# Reading a minibinder's interface with a glutaredoxin

A loop tryptophan was the landmark of this site on Glutaredoxin.1, a protein from Actinomycetes. A cysteine, a proline and an aspartate followed it in the chain, with arginines and glutamates nearby.

Target sequence: MHDNDSDARVDRLTVYGASWCPDVRRSRALLDRTGIDYDYVDVEADSAAEERVRALQNGARRIPTLLWPDGSHLVEPSDDELSARLV

The binder, 87 residues long, faced this surface with two helices and the loop between them.

Starting design: MNGSVIVKKKFPKLEVIIEDKKKRYRVIADLGYSLLLKRIAKKIVAKMVIYFLAGEFDSVEEIVKYLVNKFRSEGIKVSVEEENLSQ

Folding the sequences together gives this model.
Amino acid sequence: MHDNDSDARVDRLTVYGASWCPDVRRSRALLDRTGIDYDYVDVEADSAAEERVRALQNGARRIPTLLWPDGSHLVEPSDDELSARLV
Amino acid sequence: MNGSVIVKKKFPKLEVIIEDKKKRYRVIADLGYSLLLKRIAKKIVAKMVIYFLAGEFDSVEEIVKYLVNKFRSEGIKVSVEEENLSQ
Repeated sequence: MHDNDSDARVDRLTVYGASWCPDVRRSRALLDRTGIDYDYVDVEADSAAEERVRALQNGARRIPTLLWPDGSHLVEPSDDELSARLV
Repeated sequence: MNGSVIVKKKFPKLEVIIEDKKKRYRVIADLGYSLLLKRIAKKIVAKMVIYFLAGEFDSVEEIVKYLVNKFRSEGIKVSVEEENLSQ
């Protein structure tokens, strides 16, 4: 299940973001309420993470970007979209 | 945080002035006479204003970072001018 064109895979749900972004804080608050374990990566502190985010969205740098171990991802999801993915 | 936000539309540019007692930032988005970019930019600014009024930003610098990231992510050319407002 990793024949995706992604450069690398993640071991669990990973949120790419930056501390100044209210959209990122909003998605993290939803995840925190669900109790799901996830990793958080600051794209301004990690150039490989920034490259990953840009690779997932044709060069754009939209945050938050959420990446699951199966290679699927969401970009700037609404709370409804994120909730639906978490089931 | 204590600050103000003023939005000025001087087509083909959109100008957002963000200031507190110490500093003024002028974020200038170049819309290039594109009706699509104008609509996108208006949505970005509207969402920023909602977050600002809700107290989601900790500083005027966070607002500037938010706007720059969101504009650039849509391919909108953006520049930032900074001015100290010392008495």

All structures and binding outcomes described here were computed, not measured. Each step mutated the best design so far, called the parent, and only a variant that improved on it was carried forward.

## 1. D58Y/F71L

Neither the binder's loop residue Asp58 nor its Phe71, in helix 2, had a lasting contact with the target. The predicted consequence of D58Y/F71L for complex formation was a gain, and the variant became the parent. Tyr58 lay against target Arg25, while Leu71 made no steady contact. An aromatic ring suits arginine's flat charged group, although F71L may also have contributed.

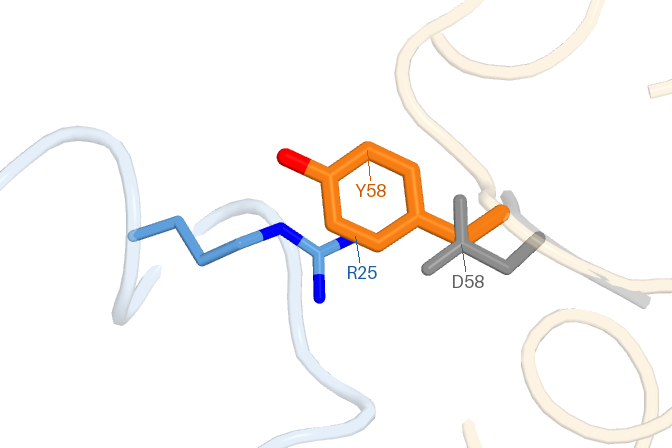
D58Y beside target Arg25, with the old side chain gray, the new one orange and the target's residues blue. The close-ups each come from a single predicted structure, whose polar contacts are dashed; the text counts only contacts that most of the models share.

## 2. F57P/Y66I

Binder Phe57 touched target Pro22, while binder Tyr66 covered target Trp20, Cys21 and Pro22 and hydrogen-bonded to Asp23. What F57P/Y66I did, basically, was reduce predicted binding sharply. The variant could not be placed reliably on the target. Losing both rings probably removed much of the nonpolar contact, though their effects were not separated here.

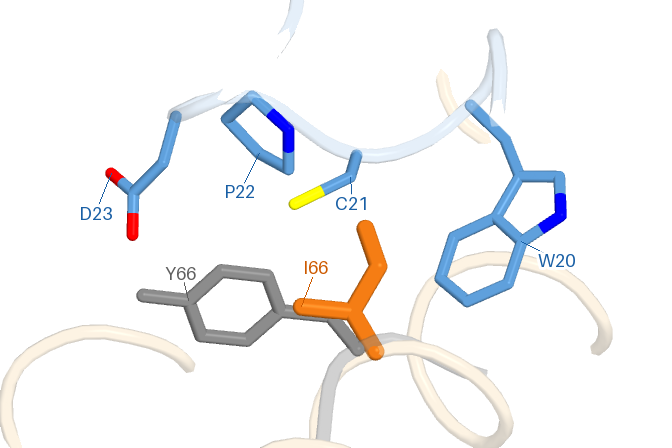
Y66I with target Trp20, Cys21, Pro22 and Asp23.

## 3. F57K

F57K changed only the binder's loop phenylalanine, which rested on target Pro22. Predicted affinity went far down, and no dependable bound arrangement emerged. Aromatic faces sit well against proline rings, and a flexible, charged lysine was presumably a poor substitute.

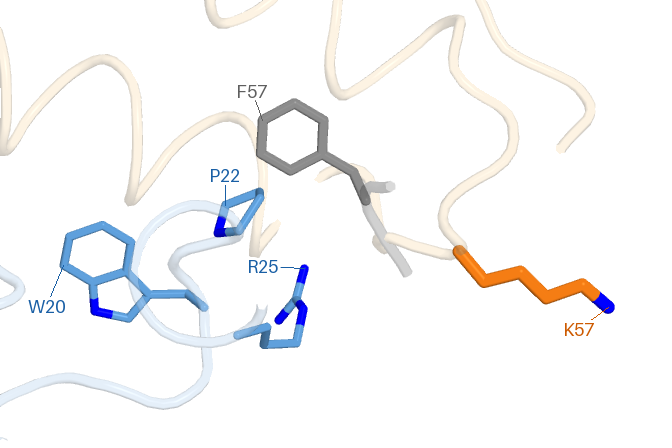
F57K, superimposed on the parent's pose, with target Trp20, Pro22 and Arg25.

## 4. E62V/K70H

Binder Glu62 touched target Trp20 and paired with Arg25. Binder Lys70 formed salt bridges with target Asp23 and Glu76 and hydrogen-bonded to the Ile63 backbone. Adding E62V/K70H was predicted to make binding much weaker. Val62 kept only the Trp20 contact, and His70 only hydrogen-bonded to Glu76. The lost charge pairs probably outweighed new bonds from binder Glu56 and Tyr58 to Arg25.

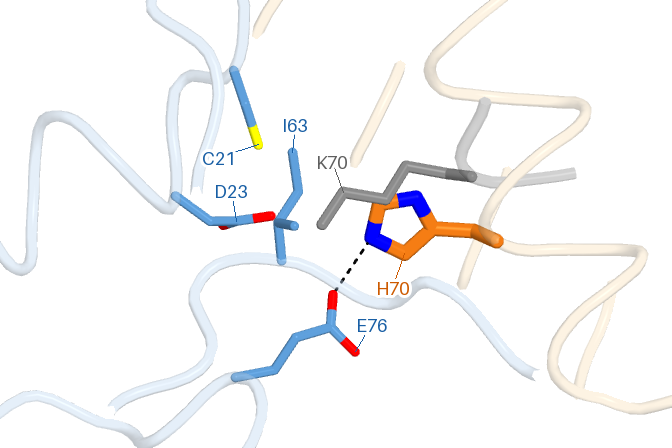
K70H with target Cys21, Asp23, Ile63 and Glu76.

## 5. R72E/E74D

In the binder's helix 2, Arg72 had no regular partner, and Glu74 paired with target Arg62. The R72E/E74D variant, set against the parent, was a stronger predicted binder and replaced it. Glu72 formed a salt bridge with target Arg61, Asp74 kept Arg62, and binder Asn69 and Ser73 gained hydrogen bonds to that loop. Reversing a positive charge near arginines plausibly helped, but neither mutation was tried alone.

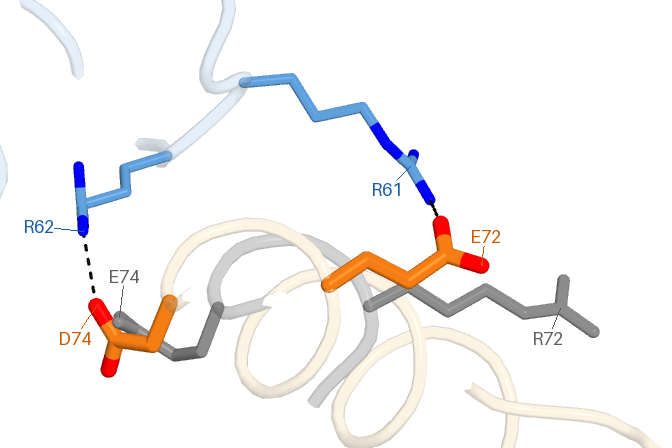
R72E/E74D with target Arg61 and Arg62.

## 6. Y66N

In this parent, binder Tyr66 spanned target Trp20, Cys21 and Pro22. For complex formation, Y66N meant a predicted loss. Asn66 reached only Trp20, and binder Lys47 lost its salt bridge to target Asp23. The small amide apparently could not cover the patch.

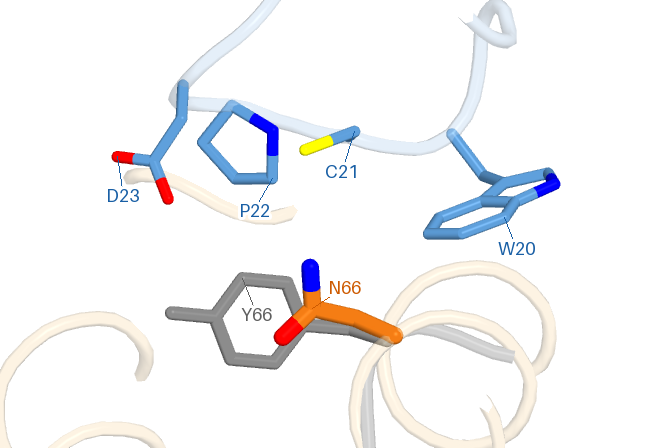
Y66N with target Trp20, Cys21, Pro22 and Asp23.

## 7. K70F/E72Q

Binder Lys70 held target Asp23, Glu76 and the Ile63 backbone, while binder Glu72 paired with target Arg61. What K70F/E72Q did was reduce modelled binding. Phe70 leaned against target Trp20, Cys21 and Glu76, and Gln72 hydrogen-bonded to Arg61. These neutral contacts seemingly did not repay the lost salt bridges.

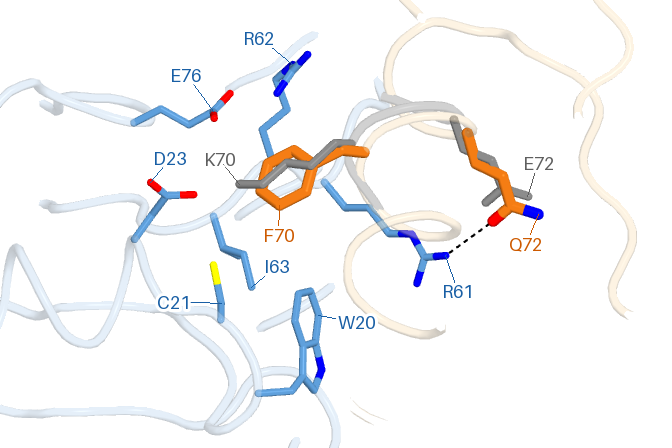
K70F/E72Q with target Trp20, Cys21, Asp23, Arg61, Arg62, Ile63 and Glu76.

## 8. Y51H/K65V

Tyr51, in the binder's helix 1, touched target Pro22 and hydrogen-bonded to Asp23. Binder Lys65 lay along target Trp20 and paired with Glu44. With Y51H/K65V, computed affinity went down. His51 preserved the tyrosine's contacts, whereas Val65 kept only Trp20, and binder Glu56 left Pro22. The missing salt bridge, the smaller ring or both could have been responsible.

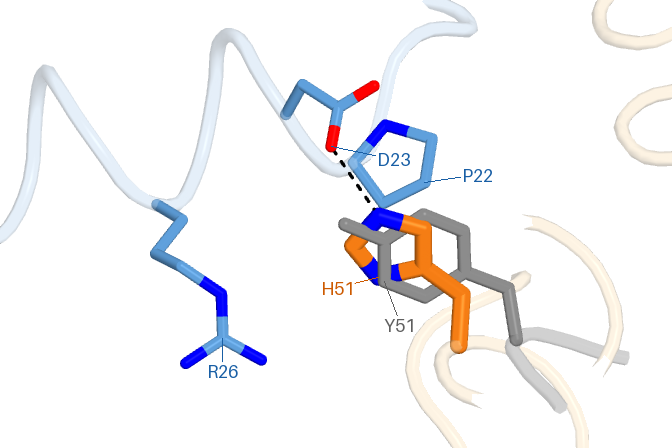
Y51H with target Pro22, Asp23 and Arg26.

## 9. K47R/F57L

Binder Lys47 paired with target Asp23, and binder Phe57 met target Pro22. Adding K47R/F57L was expected to weaken binding greatly. Leu57 still touched Pro22, but Arg47 lost the salt bridge and sat near target Arg26. Charge repulsion and the missing aromatic face were both plausible costs, however conservative the mutations looked.

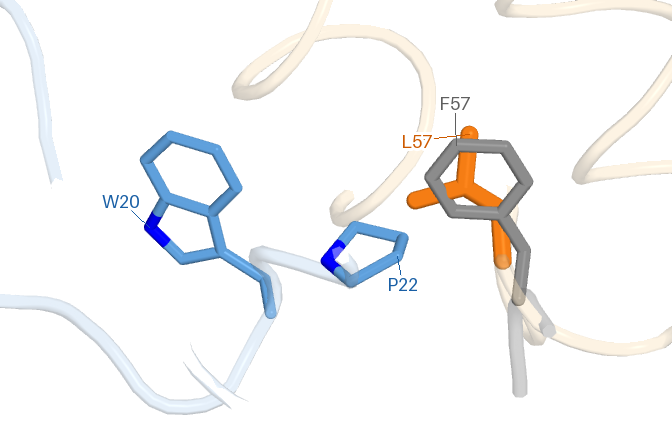
F57L with target Trp20 and Pro22.

## 10. K65R/E72W

Binder Lys65 contacted target Trp20 and Glu44, and binder Glu72 paired with target Arg61. Set against the parent, K65R/E72W was a weaker binder in the prediction. Arg65 reproduced the lysine's contacts. Trp72 merely rested against Arg61, whose backbone lost its hydrogen bonds with binder Asn69 and Ser73. This suggested, without isolating it, a role for the acid at position 72.

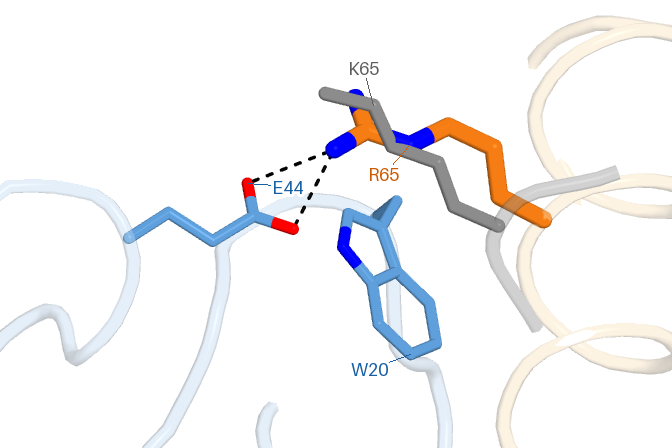
K65R with target Trp20 and Glu44.

## 11. K70L/S73K

Binder Lys70 linked target Asp23, Glu76 and Ile63, while binder Ser73 hydrogen-bonded to the backbone of target Arg61 and Arg62. The computed consequence of K70L/S73K was a large loss in binding. Leu70 found no lasting partner. Lys73 reached Glu76, but gave up the serine's hydrogen bonds and lay near the positive Arg62. A lysine one helical turn along apparently could not stand in for the original.

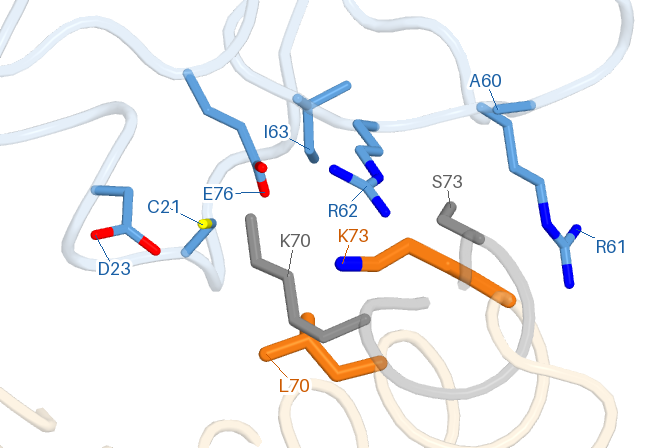
K70L/S73K with target Cys21, Asp23, Ala60, Arg61, Arg62, Ile63 and Glu76.

## 12. Y51R/E56D

Binder Tyr51 contacted target Pro22 and Asp23. Binder Glu56 also touched Pro22, and its backbone hydrogen-bonded to target Arg25. In essence, Y51R/E56D reduced predicted binding. Arg51 paired with Asp23 and Asp56 with target Arg26, yet both left Pro22, and binder Lys65 lost target Glu44. Uncovering the proline and placing Arg51 near the like-charged Arg26 may have outweighed the new salt bridges.

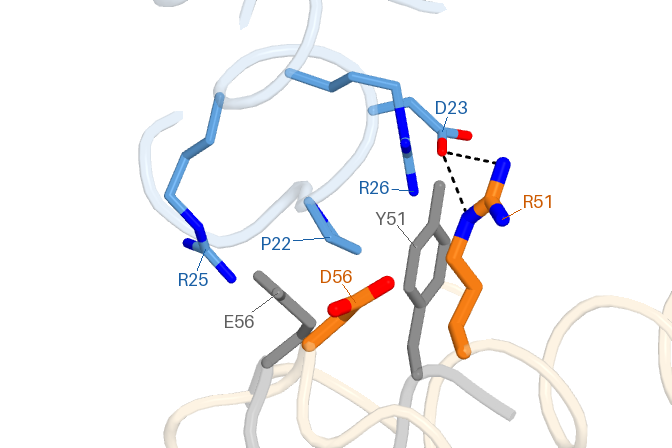
Y51R/E56D with target Pro22, Asp23, Arg25 and Arg26.

## 13. K65W/D74N

Binder Lys65 touched target Trp20 and paired with Glu44, while binder Asp74 paired with target Arg62. Predicted affinity fell with K65W/D74N. Trp65 retained only the Trp20 contact, and Asn74 held Arg62 by a hydrogen bond. Each mutation removed a charge pair, so either could have caused the decline.

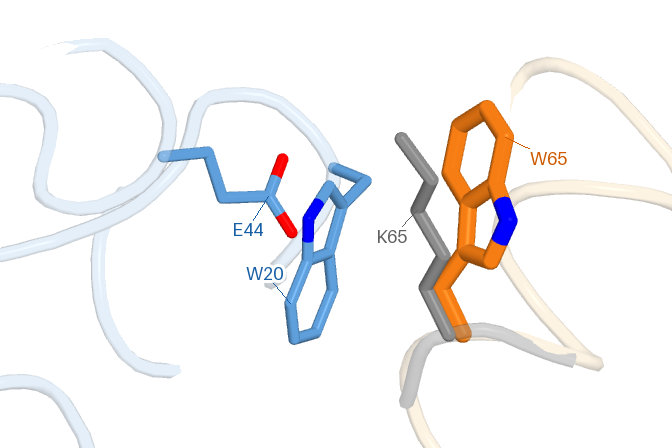
K65W with target Trp20 and Glu44.

## 14. K70Y

K70Y alone replaced the binder lysine that joined target Asp23, Glu76 and the Ile63 backbone. Adding it was predicted to make binding weaker. Tyr70 hydrogen-bonded to Glu76 and the Ile63 backbone and touched target Trp20 and Arg62, but formed no salt bridge. In keeping with the histidine, phenylalanine and leucine variants, this acidic spot seemed to favor a full positive charge.

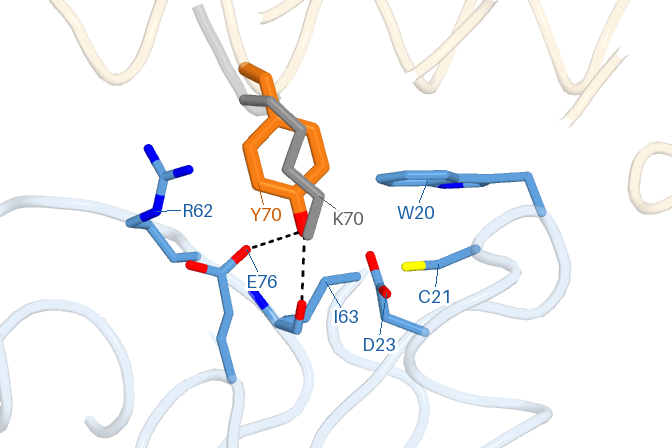
K70Y with target Trp20, Cys21, Asp23, Arg62, Ile63 and Glu76.

## 15. Y66H

Binder Tyr66 lay across target Trp20, Cys21 and Pro22. The Y66H variant, compared with the parent, was modelled as a far weaker binder. His66 touched only Trp20, and binder Lys47 parted from target Asp23. The ring was probably too small and polar for the patch, although the contacts did not explain why it fared worse than asparagine.

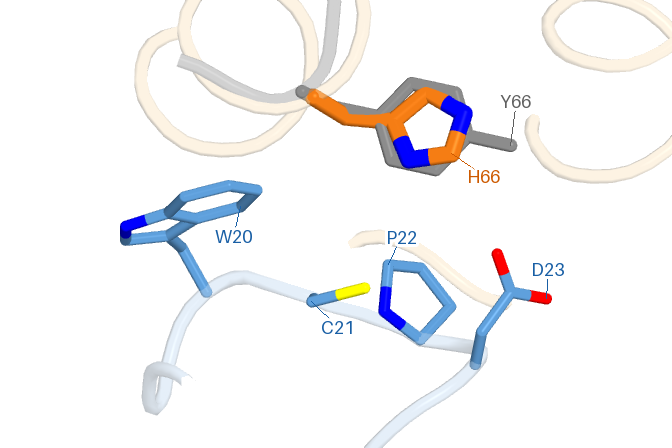
Y66H with target Trp20, Cys21, Pro22 and Asp23.

## 16. Y66W

Y66W replaced the same binder tyrosine over target Trp20, Cys21 and Pro22. Its predicted consequence for complex formation was a gain, and it entered the parent. Trp66 kept those contacts and hydrogen-bonded to target Asp23, as tyrosine had in earlier parents. The broad indole likely suited the site by combining nonpolar coverage with a hydrogen-bond donor.

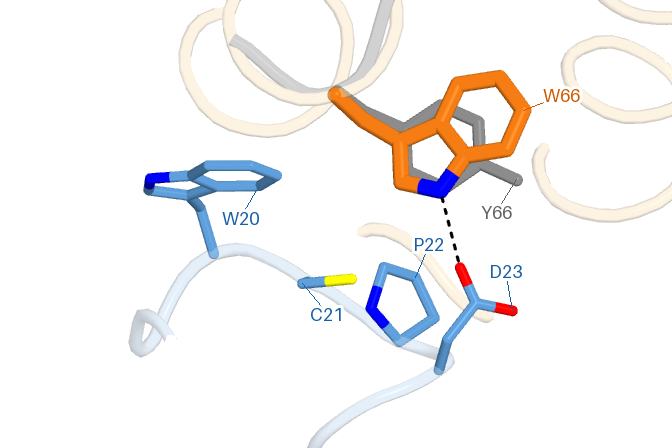
Y66W with target Trp20, Cys21, Pro22 and Asp23.

## 17. V68A

Val68, in the binder's helix 2, made no persistent contact with the target. What V68A did, basically, was leave predicted binding about as it was, so the parent stayed. Ala68 made no such contact either, which probably explained the tolerance.

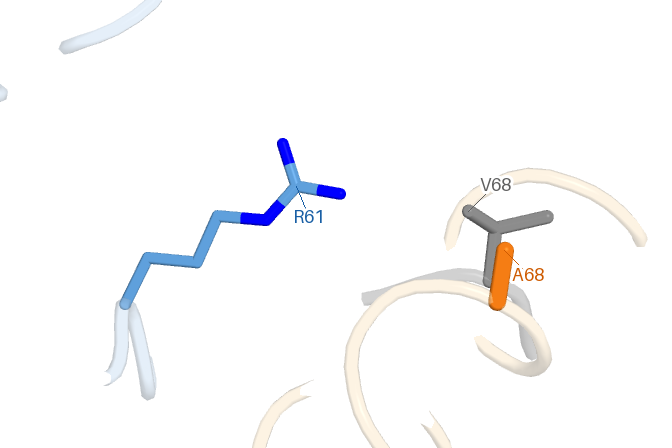
V68A with target Arg61.

## 18. K47Y/Y51H

Binder Lys47 paired with target Asp23, and binder Tyr51 contacted target Pro22 and Asp23. With K47Y/Y51H, computed affinity dropped. Tyr47 had no stable partner, His51 kept the Pro22 contact and the Asp23 hydrogen bond, and binder Glu56 slipped off Pro22, as in step 8. The lost salt bridge was a likely cost, though histidine may have contributed in both steps.

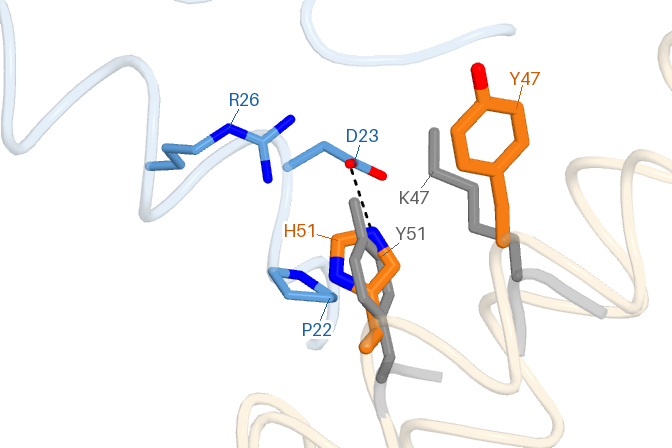
K47Y/Y51H with target Pro22, Asp23 and Arg26.

## What this target wants from a binder

The best design came from step 16 and carried D58Y/Y66W/F71L/R72E/E74D. It was predicted to bind far better than the start, with a confidently modelled interface.

Final design: MNGSVIVKKKFPKLEVIIEDKKKRYRVIADLGYSLLLKRIAKKIVAKMVIYFLAGEFYSVEEIVKWLVNKLESDGIKVSVEEENLSQ

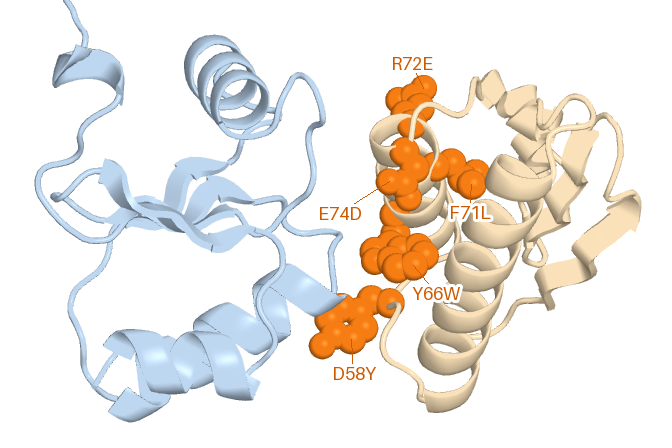
The final complex, with the target pale blue, the binder pale orange and side chains that differ from the start as orange spheres.

The predictions favored aromatic cover for the target's Trp20, Cys21 and Pro22. At binder position 66, tryptophan led tyrosine, and both led the smaller polar residues. Binder Phe57 and Tyr51 supplied further rings against Pro22, while binder Tyr58 lay against target Arg25.

Around that patch, they favored complementary charges. Binder Lys70 served target Asp23 and Glu76, binder Lys47 also met Asp23, and binder Lys65 reached target Glu44. Acids at binder positions 62, 72 and 74 faced target Arg25, Arg61 and Arg62, respectively, and the binder's small polar Asn69 and Ser73 hydrogen-bonded to the Arg61 backbone. Of these positions, only 70 was mutated alone, so the others were less firmly supported.

The predictions disfavored shrinking the ring at binder position 66, replacing the one at 57, exchanging salt bridges for neutral contacts, and bringing positive side chains close to target Arg26 or Arg62.